# Antibody Fv design against a Prevotella CHC2 zinc finger domain-containing protein

Target sequence: MNRETIQQLRQLPVEGVAERLGLRVTRHKSLCPFHDDHHASLTFNVRRNTYRCFACDAHGGTIDLVMRHFAQGLSRRLPLAG

Starting Fv: VH: EVQLVESGGGLVKPGGSLRLSCAASGFTISDNSMNWVRQAPGKGLEWVGRILGKLNGFPTDYAAPVKGRFTISRDDSKNTLYLQMNSLKSEDTAVYYCTTGPPGFSPGKGMAYWGQGTLVTVSS VL: QSVLTQPPSVSGAPGQRVTISCTGSSSNIGGGSVVYWYQQLPGTAPKLIIYGNSNRPSGVPDRFSASKSGPSASLAITGLQAEDEADYYCQSFDRSGKYPPVFGTGTKVTVL

Predicted complex (target, then binder):
Amino acid sequence: MNRETIQQLRQLPVEGVAERLGLRVTRHKSLCPFHDDHHASLTFNVRRNTYRCFACDAHGGTIDLVMRHFAQGLSRRLPLAG
Amino acid sequence: EVQLVESGGGLVKPGGSLRLSCAASGFTISDNSMNWVRQAPGKGLEWVGRILGKLNGFPTDYAAPVKGRFTISRDDSKNTLYLQMNSLKSEDTAVYYCTTGPPGFSPGKGMAYWGQGTLVTVSS
Amino acid sequence: QSVLTQPPSVSGAPGQRVTISCTGSSSNIGGGSVVYWYQQLPGTAPKLIIYGNSNRPSGVPDRFSASKSGPSASLAITGLQAEDEADYYCQSFDRSGKYPPVFGTGTKVTVL
């Protein structure tokens, strides 16, 4: 059950997942939600379906983006974009 | 408990080779960016290279002084990171640390975990 | 050309405040790269004491604090104690090339 949901989430486009989390994606980049970013440092690789921040070294796939974003939200309680 | 243990250091002559190991426990190294950082005796910290995680396809990057001579690799069955050092020079003499960020939901938290280091001495 | 410059040493008496500067450029800190700080006690591996410009990991006393402004960062130690005598390094990421980590030159803190 949880394995099936994880597999489905892995298949989703990472930029779409990011937008559903409230990130504004432009030209395969967004502000990084994992540090106080002003330079669109979060980069998406569509072919590999991954993300990487060049300012704070956050990286992963769709699962990592969702899990790490929620964990940060719990500790900072920041509102998402929207 | 996250733990990193380096091994394989020793005395080697210039032009020689050495392979360092970093055994990890408490997390899967494939999920983390892993770094090698060195420190010459009495000197500061110097980044050597890194390998990103499985979801990024394990790309490696190296500092200019070691590029072409050092290779980072890993063995998933042993949860172990390696540094193959070839064509060693006296300026490669240093304590070598493996280091990584915390596992799980705390991305971007820097090099939170360090091994104890292993000494490499390159001398005639 | 990514170099983070720190003073070679600073000193203070017990209970006093010391600060350590970390000066980068537009290719790293000034370009928005995050700053980290490490404490290295004699004969030991470095220990992360600041991440994300100003955050303390669990277990790091609040007398350690840090900030970033423009191309520079600063670590402050208040209530200086004998056990704070160590080497301190800042670290950021070089925005040229593949964003490699770059360390500062290191600062020895001496407690008088």

The site spans helical residues R10, D64, M67, R68 and A71, strand residues T50–R52 and D57–G60, and loop residues H35, H39, S41, R48, F54–C56 and G61. Nothing here has been assayed: all structures and effects on binding are model predictions.

Antibody residues are labelled heavy or light and numbered sequentially along each chain; unlabelled residues belong to the target. Each mutant is built on, and compared with, the current lead, the best design up to that point. Initially this is the starting Fv, which the model cannot place on the target with confidence.

## The heavy and light CDR loops

The first mutant combines heavy S33I in CDR-H1 with heavy L52N in CDR-H2, neither original residue having an assignable contact. Predicted affinity decreases. The placement remains uncertain, so contacts cannot explain the decline.

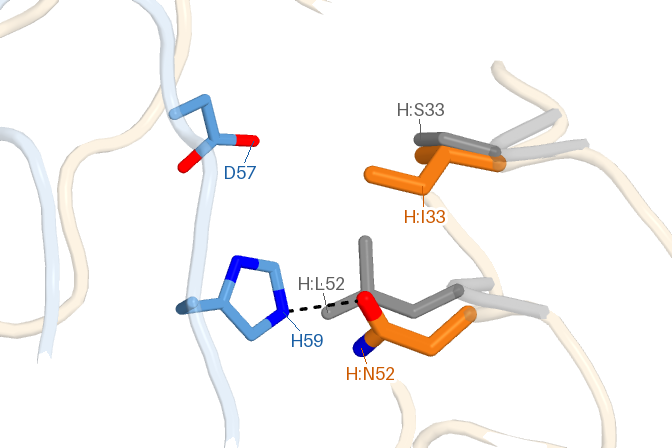
Heavy S33I and L52N near D57 and H59, with the old binder overlaid on the new pose, old side chains gray, new ones orange and target residues blue. These views use one predicted model apiece and draw its polar contacts as dashes; a bond that most other predictions lack is treated as absent in the text.

Heavy S33L is paired with light G31Y in CDR-L1, again at positions without known partners. This mutant comes out behind in the prediction and has no reliable pose. Both mutants with a bulkier aliphatic residue at heavy 33 fare worse, but each carries another substitution that could be responsible.

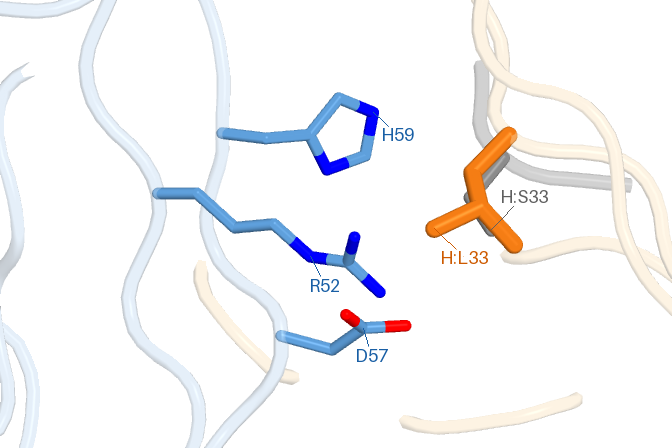
Heavy S33L with target R52, D57 and H59.

Heavy F105Y adds a hydroxyl in CDR-H3, while light K98Q removes a positive charge from CDR-L3; neither old residue has a defined contact. Predicted affinity is essentially unchanged and the orientation stays unresolved, so the starting Fv is retained.

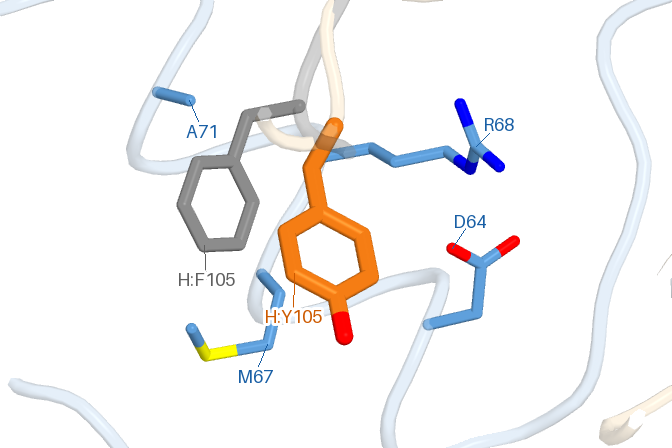
Heavy F105Y with target D64, M67, R68 and A71.

Heavy P107S and light Y99R alter the same two loops, also at residues with no established partners. The modelled interface improves, and this mutant becomes the current lead. Heavy S107 lies against H59 and hydrogen-bonds to its backbone, and bonds to R68 through both side chain and main chain. Light R99 rests on F54. Serine offers a hydroxyl and a backbone NH that proline lacks, which may help anchor CDR-H3, although the two substitutions are not separated.

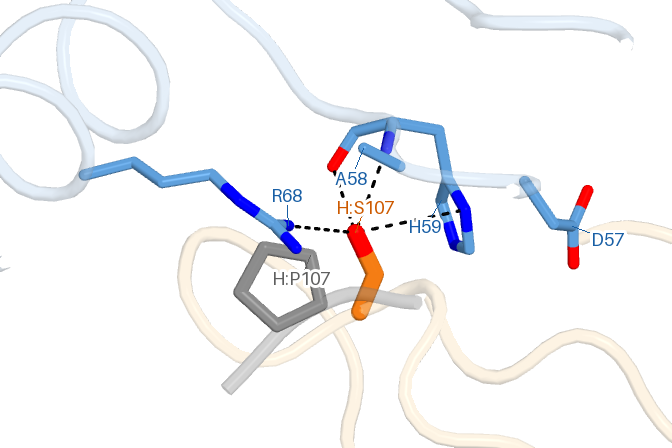
Heavy P107S with target D57, A58, H59 and R68, the old binder overlaid on the new pose.

## CDR-H3 and the flanking contacts

Heavy S106D replaces a serine that only grazes R68, and heavy S107G removes the side chain that engages H59 and R68. The pair is predicted to weaken binding greatly, and the model can no longer settle on a pose. Loss of the heavy S107 hydroxyl and added loop flexibility are plausible causes, for which an aspartate near R68 evidently does not compensate.

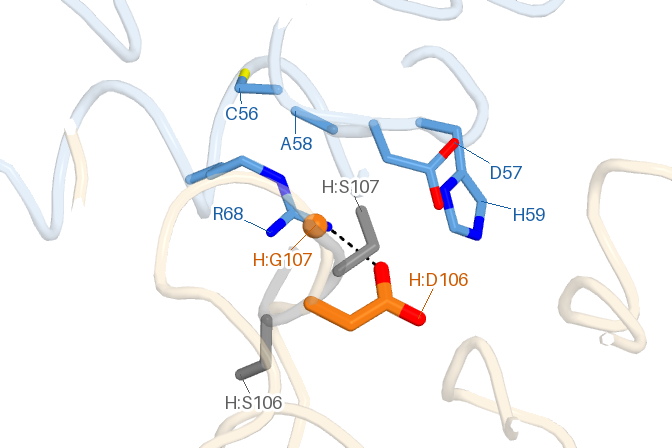
Heavy S107G and S106D with target C56–H59 and R68.

The next mutant carries heavy L55E and light G31Y. Heavy L55 lies against G60 and makes a backbone hydrogen bond to R48, while the light G31 backbone bonds to H39. The mutant is far inferior by the score. With no dependable pose, it is unclear whether the new charge or the new ring is poorly accommodated in this background.

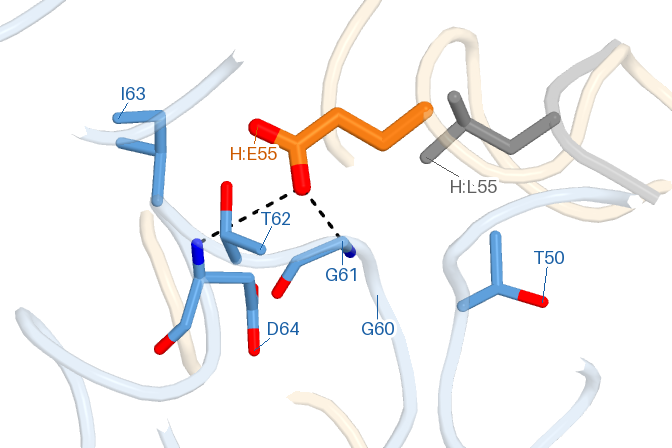
Heavy L55E with target T50 and G60–D64.

Heavy G104L and S107G are combined with light G31Y and Y36L. In the current lead, heavy G104 skims Y51, H59, D64 and R68, heavy S107 bonds to H59 and R68, light G31 bonds to H39, and light Y36 bonds to the C56 backbone. Predicted affinity decreases sharply and the placement becomes uncertain. Removing hydrogen-bonding hydroxyls from both chains is probably costly, and leucine may crowd the space around heavy 104.

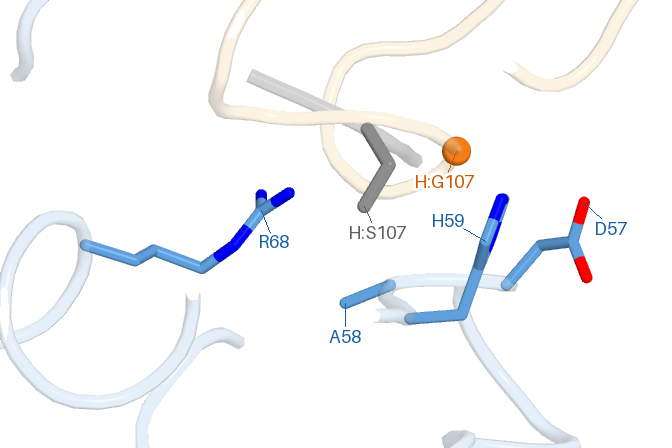
Heavy S107G with target D57, A58, H59 and R68.

Heavy F105Y is now joined with light G31Y. Heavy F105 sits against D64, M67 and R68, with backbone hydrogen bonds to D64 and R68, and light G31 has its backbone bond to H39. The mutant comes out ahead in the prediction and is carried forward. Heavy Y105 keeps the same packing and the R68 bond, while light Y31 now lies against H39. The D64 and H39 bonds disappear, as does a backbone bond from heavy N56 to R48, so added aromatic packing may outweigh them. Both substitutions appeared earlier without a gain, suggesting that their value depends on the surrounding sequence.

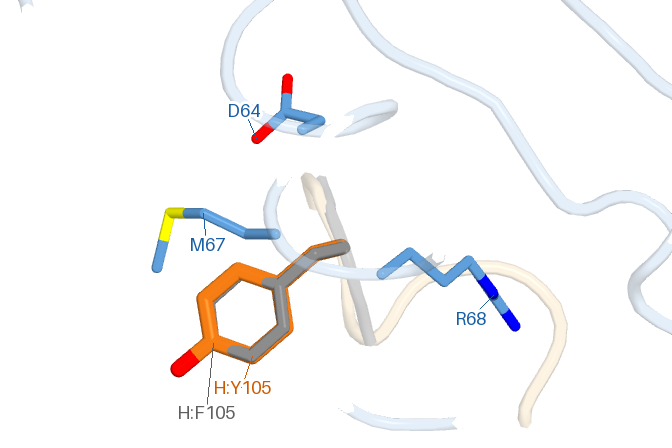
Heavy F105Y with target D64, M67 and R68.

## CDR-H2 and the light-chain loops

Heavy L55E, at the leucine resting on G60, is coupled with heavy K109E, at a lysine with no persistent target contact. Predicted binding weakens severely, and no pose can be trusted. The contacts do not explain this, though the shift toward negative charge could disturb the loops.

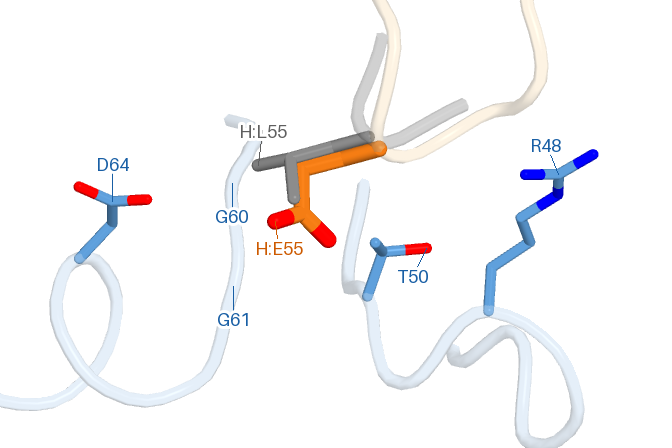
Heavy L55E overlaid on the earlier pose, with target R48, T50, G60, G61 and D64.

Heavy L55E is next paired with heavy G57I, exchanging both the leucine against G60 and a glycine that brushes R48. The mutant falls far behind in the prediction, with its orientation unresolved. A β-branched residue in place of glycine may restrict CDR-H2 unfavorably in this background, but there are no contacts to confirm it.

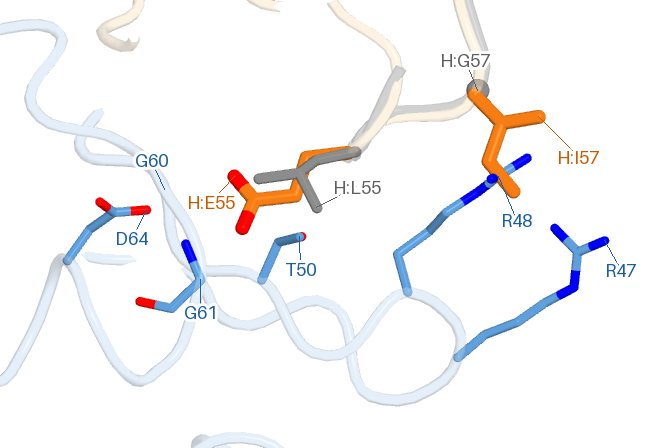
Heavy L55E and G57I overlaid on the earlier pose, with target R47, R48, T50, G60, G61 and D64.

Heavy S106D and S107Y accompany light Y31A and R99Y. The outgoing heavy serines respectively graze R68 and bond to H59 and R68, while light Y31 contacts H39 and light R99 contacts F54. The modelled interface deteriorates drastically and loses its defined pose. Tyrosine may be too large for the space heavy S107 occupies, and alanine cannot cover H39 as a ring does, but individual effects are unknown.

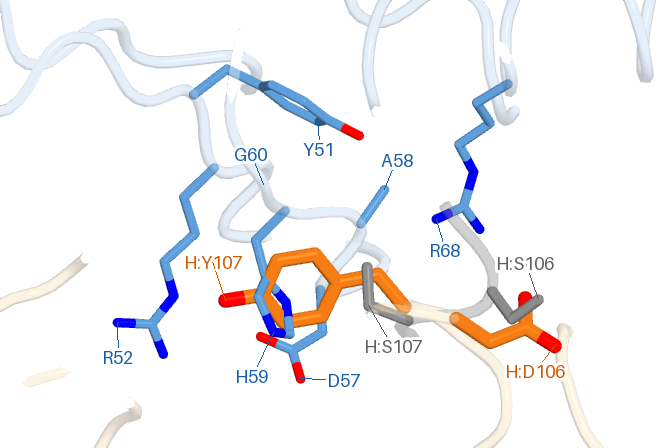
Heavy S107Y and S106D overlaid on the earlier pose, with target Y51, R52, D57–G60 and R68.

Another mutant brings together heavy N56Y and Y105F with light Y31V and V34D. Heavy N56 lightly touches R48 and T50, heavy Y105 lies along D64, M67 and R68, and light Y31 meets H39. Light V34 contacts H35 and C56 and shares a main-chain hydrogen bond with A55. Predicted affinity decreases steeply, although a pose persists. Heavy Y56 gains packing with T50 and H59 and bonds to the Y51 and G60 backbones, and heavy F105 preserves the tyrosine's contacts. Light V31, however, scarcely reaches H39, and light D34 keeps to A55 and C56 while losing H35. The light chain is the likelier source of the loss, with less packing and a charge in place of a nonpolar contact.

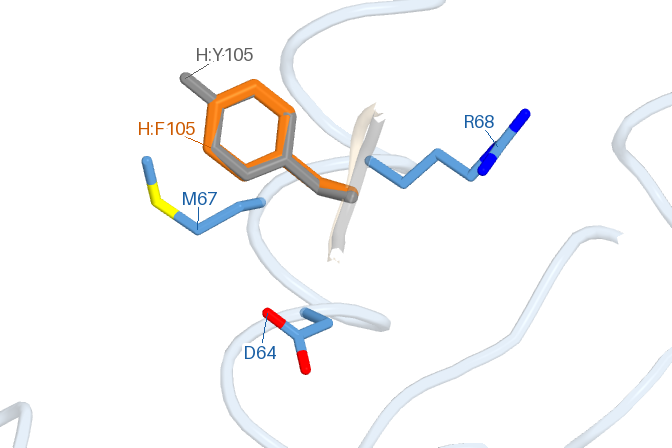
Heavy Y105F with target D64, M67 and R68.

Heavy L52F enlarges a leucine that lies against R52, and light S33Y enlarges a serine at the fringe of F54 and A55. The mutant is markedly inferior by the score and cannot be placed reliably. One or both rings may demand more room than the interface offers.

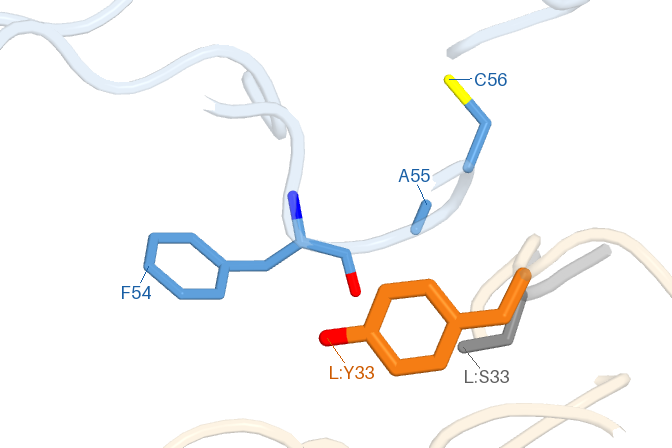
Light S33Y overlaid on the earlier pose, with target F54, A55 and C56.

Heavy G57Q is combined with light V34Y, F93N and R95L. Heavy G57 brushes R48, light V34 engages H35, A55 and C56, light F93 rests on D57, and light R95 bonds to S41 while contacting F54 and A55. These substitutions are predicted to weaken binding greatly, leaving the pose undetermined. They probably disrupt the light chain's hold on F54–D57, since leucine cannot form the side-chain bond to S41 and asparagine offers less packing surface than phenylalanine.

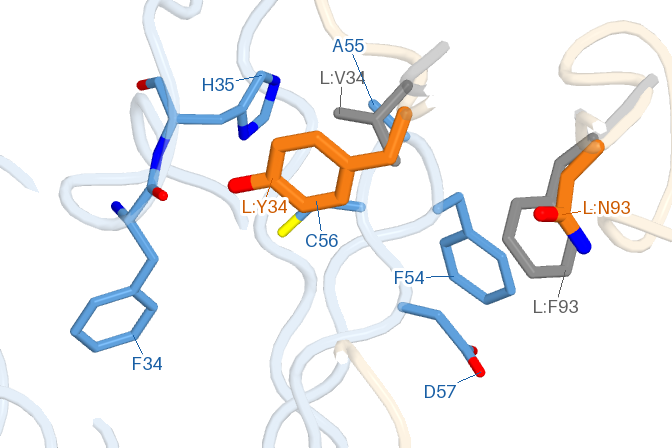
Light V34Y and F93N overlaid on the earlier pose, with target F34, H35 and F54–D57.

Heavy L55E and G57I return alongside heavy S106L and light P101I. Heavy L55 contacts G60, heavy G57 and S106 only skim R48 and R68 respectively, and light P101 has no lasting partner. Predicted affinity increases, making this the current lead. Heavy E55 forms a salt bridge with R10 and stays against G60, despite the like charge of nearby D64. Heavy I57 lies along R48 and bonds to it through the backbone. Elsewhere, heavy R50 gains a salt bridge with D57, heavy L52 meets H59, and heavy N56 meets T50. Because the two CDR-H2 substitutions alone fared much worse on the same lead, heavy L106, light I101 or both make the difference. Neither gains a target contact, so they may act through loop conformation.

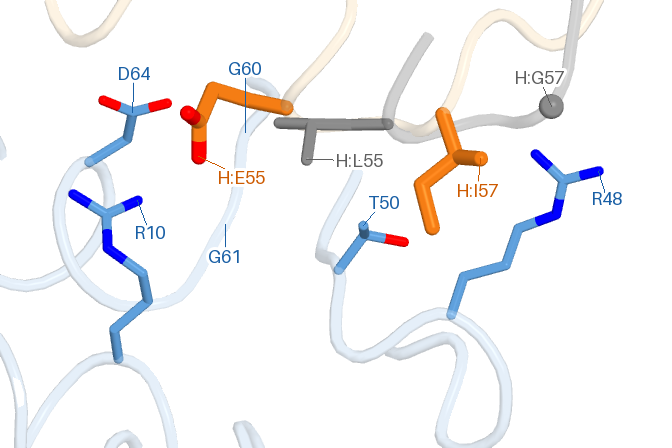
Heavy L55E and G57I with target R10, R48, T50, G60, G61 and D64.

## The third CDR loops and target F54–D57

Light R99W and P100S change adjacent CDR-L3 residues. Light R99 contacts F54 and R52, bringing two positive charges together, whereas light P100 makes no consistent contact. The mutant is superior by the score and takes over as the current lead. Light W99 lies against F54 and hydrogen-bonds to its backbone, while light S100 has no steady partner. The indole plausibly supplies both packing and a hydrogen-bond donor without repelling R52, though an indirect contribution from the serine remains possible.

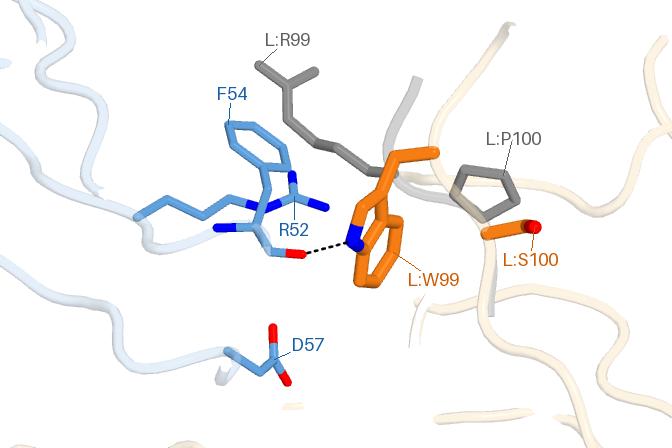
Light R99W and P100S with target R52, F54 and D57.

Heavy G108I and light S33Y add bulk where the original residues make only glancing contact, with C56–H59 and with F54 and A55 respectively. The modelled interface deteriorates substantially. Heavy I108 now presses against C56 and R68, light Y33 against F54 and A55, and light V34 against A55. However, heavy S107 loses its bonds to R68, and light R95 loses its bond to S41. The added bulk seems to displace polar contacts worth more than the packing gained.

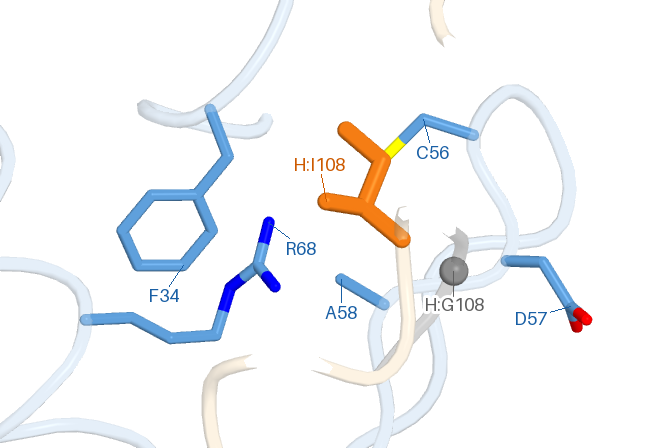
Heavy G108I with target F34, C56, D57, A58 and R68.

Heavy Y105D and light W99Y replace two aromatic contacts. Heavy Y105 spans D64, M67, R68 and A71, with a backbone bond to R68, and light W99 both covers and bonds to F54. Predicted affinity decreases heavily, and confidence in the pose is lost. Aspartate would give up the ring's packing and put negative charge near D64, while tyrosine may not reproduce the indole's bonding geometry.

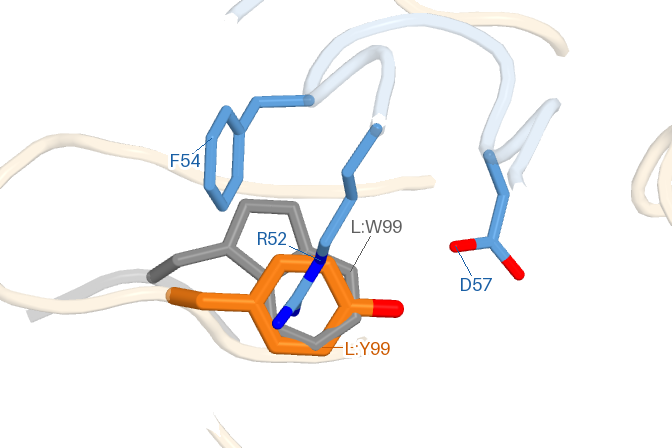
Light W99Y overlaid on the earlier pose, with target R52, F54 and D57.

## The assembled interface

The best design overall is the mutant that introduced light R99W and P100S. Relative to the start, it carries heavy L55E, G57I, F105Y, S106L and P107S, and light G31Y, Y99W, P100S and P101I. It has a confident modelled interface and comes out far ahead of the starting Fv in the prediction.

Final Fv: VH: EVQLVESGGGLVKPGGSLRLSCAASGFTISDNSMNWVRQAPGKGLEWVGRILGKENIFPTDYAAPVKGRFTISRDDSKNTLYLQMNSLKSEDTAVYYCTTGPPGYLSGKGMAYWGQGTLVTVSS VL: QSVLTQPPSVSGAPGQRVTISCTGSSSNIGYGSVVYWYQQLPGTAPKLIIYGNSNRPSGVPDRFSASKSGPSASLAITGLQAEDEADYYCQSFDRSGKWSIVFGTGTKVTVL

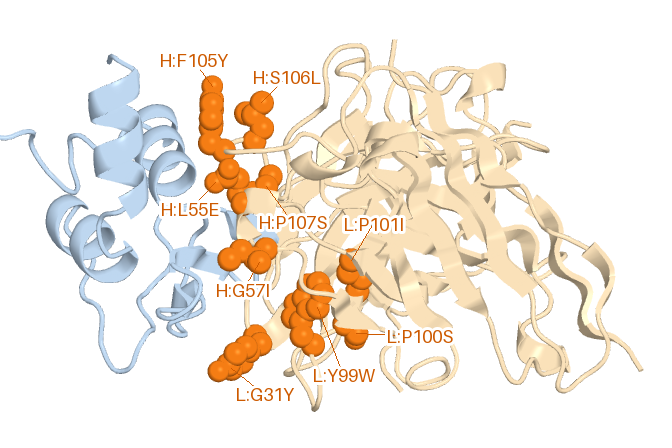
The final complex, with the target pale blue, the binder pale orange and side chains that differ from the start as orange spheres.

On the heavy chain, the predictions favor an aromatic residue at 105 against the D64–A71 helix and a small hydrogen-bonding serine at 107 for H59 and R68. Around CDR-H2 they favor complementary charges, with heavy E55 facing R10, heavy R50 facing D57 and framework heavy D61 facing R52. Heavy L52, N56 and I57 add contacts to H59, G60 and R48. The gain with heavy E55 and I57 appears only in the company of heavy L106 and light I101.

On the light chain, the predictions favor a ring at 31 against H39, a compact nonpolar residue at 34 by H35 and C56, and tryptophan at 99 on F54. Light Y36 bonds to the C56 backbone, light F93 covers A55–D57, and light R95 reaches S41.

They argue against glycine or a large ring at heavy 107, added bulk at heavy 108 or light 33, and acidic residues at heavy 105, heavy 106 or light 34. Since every mutant carries several substitutions, these preferences are inferred from combinations and may shift with the surrounding sequence.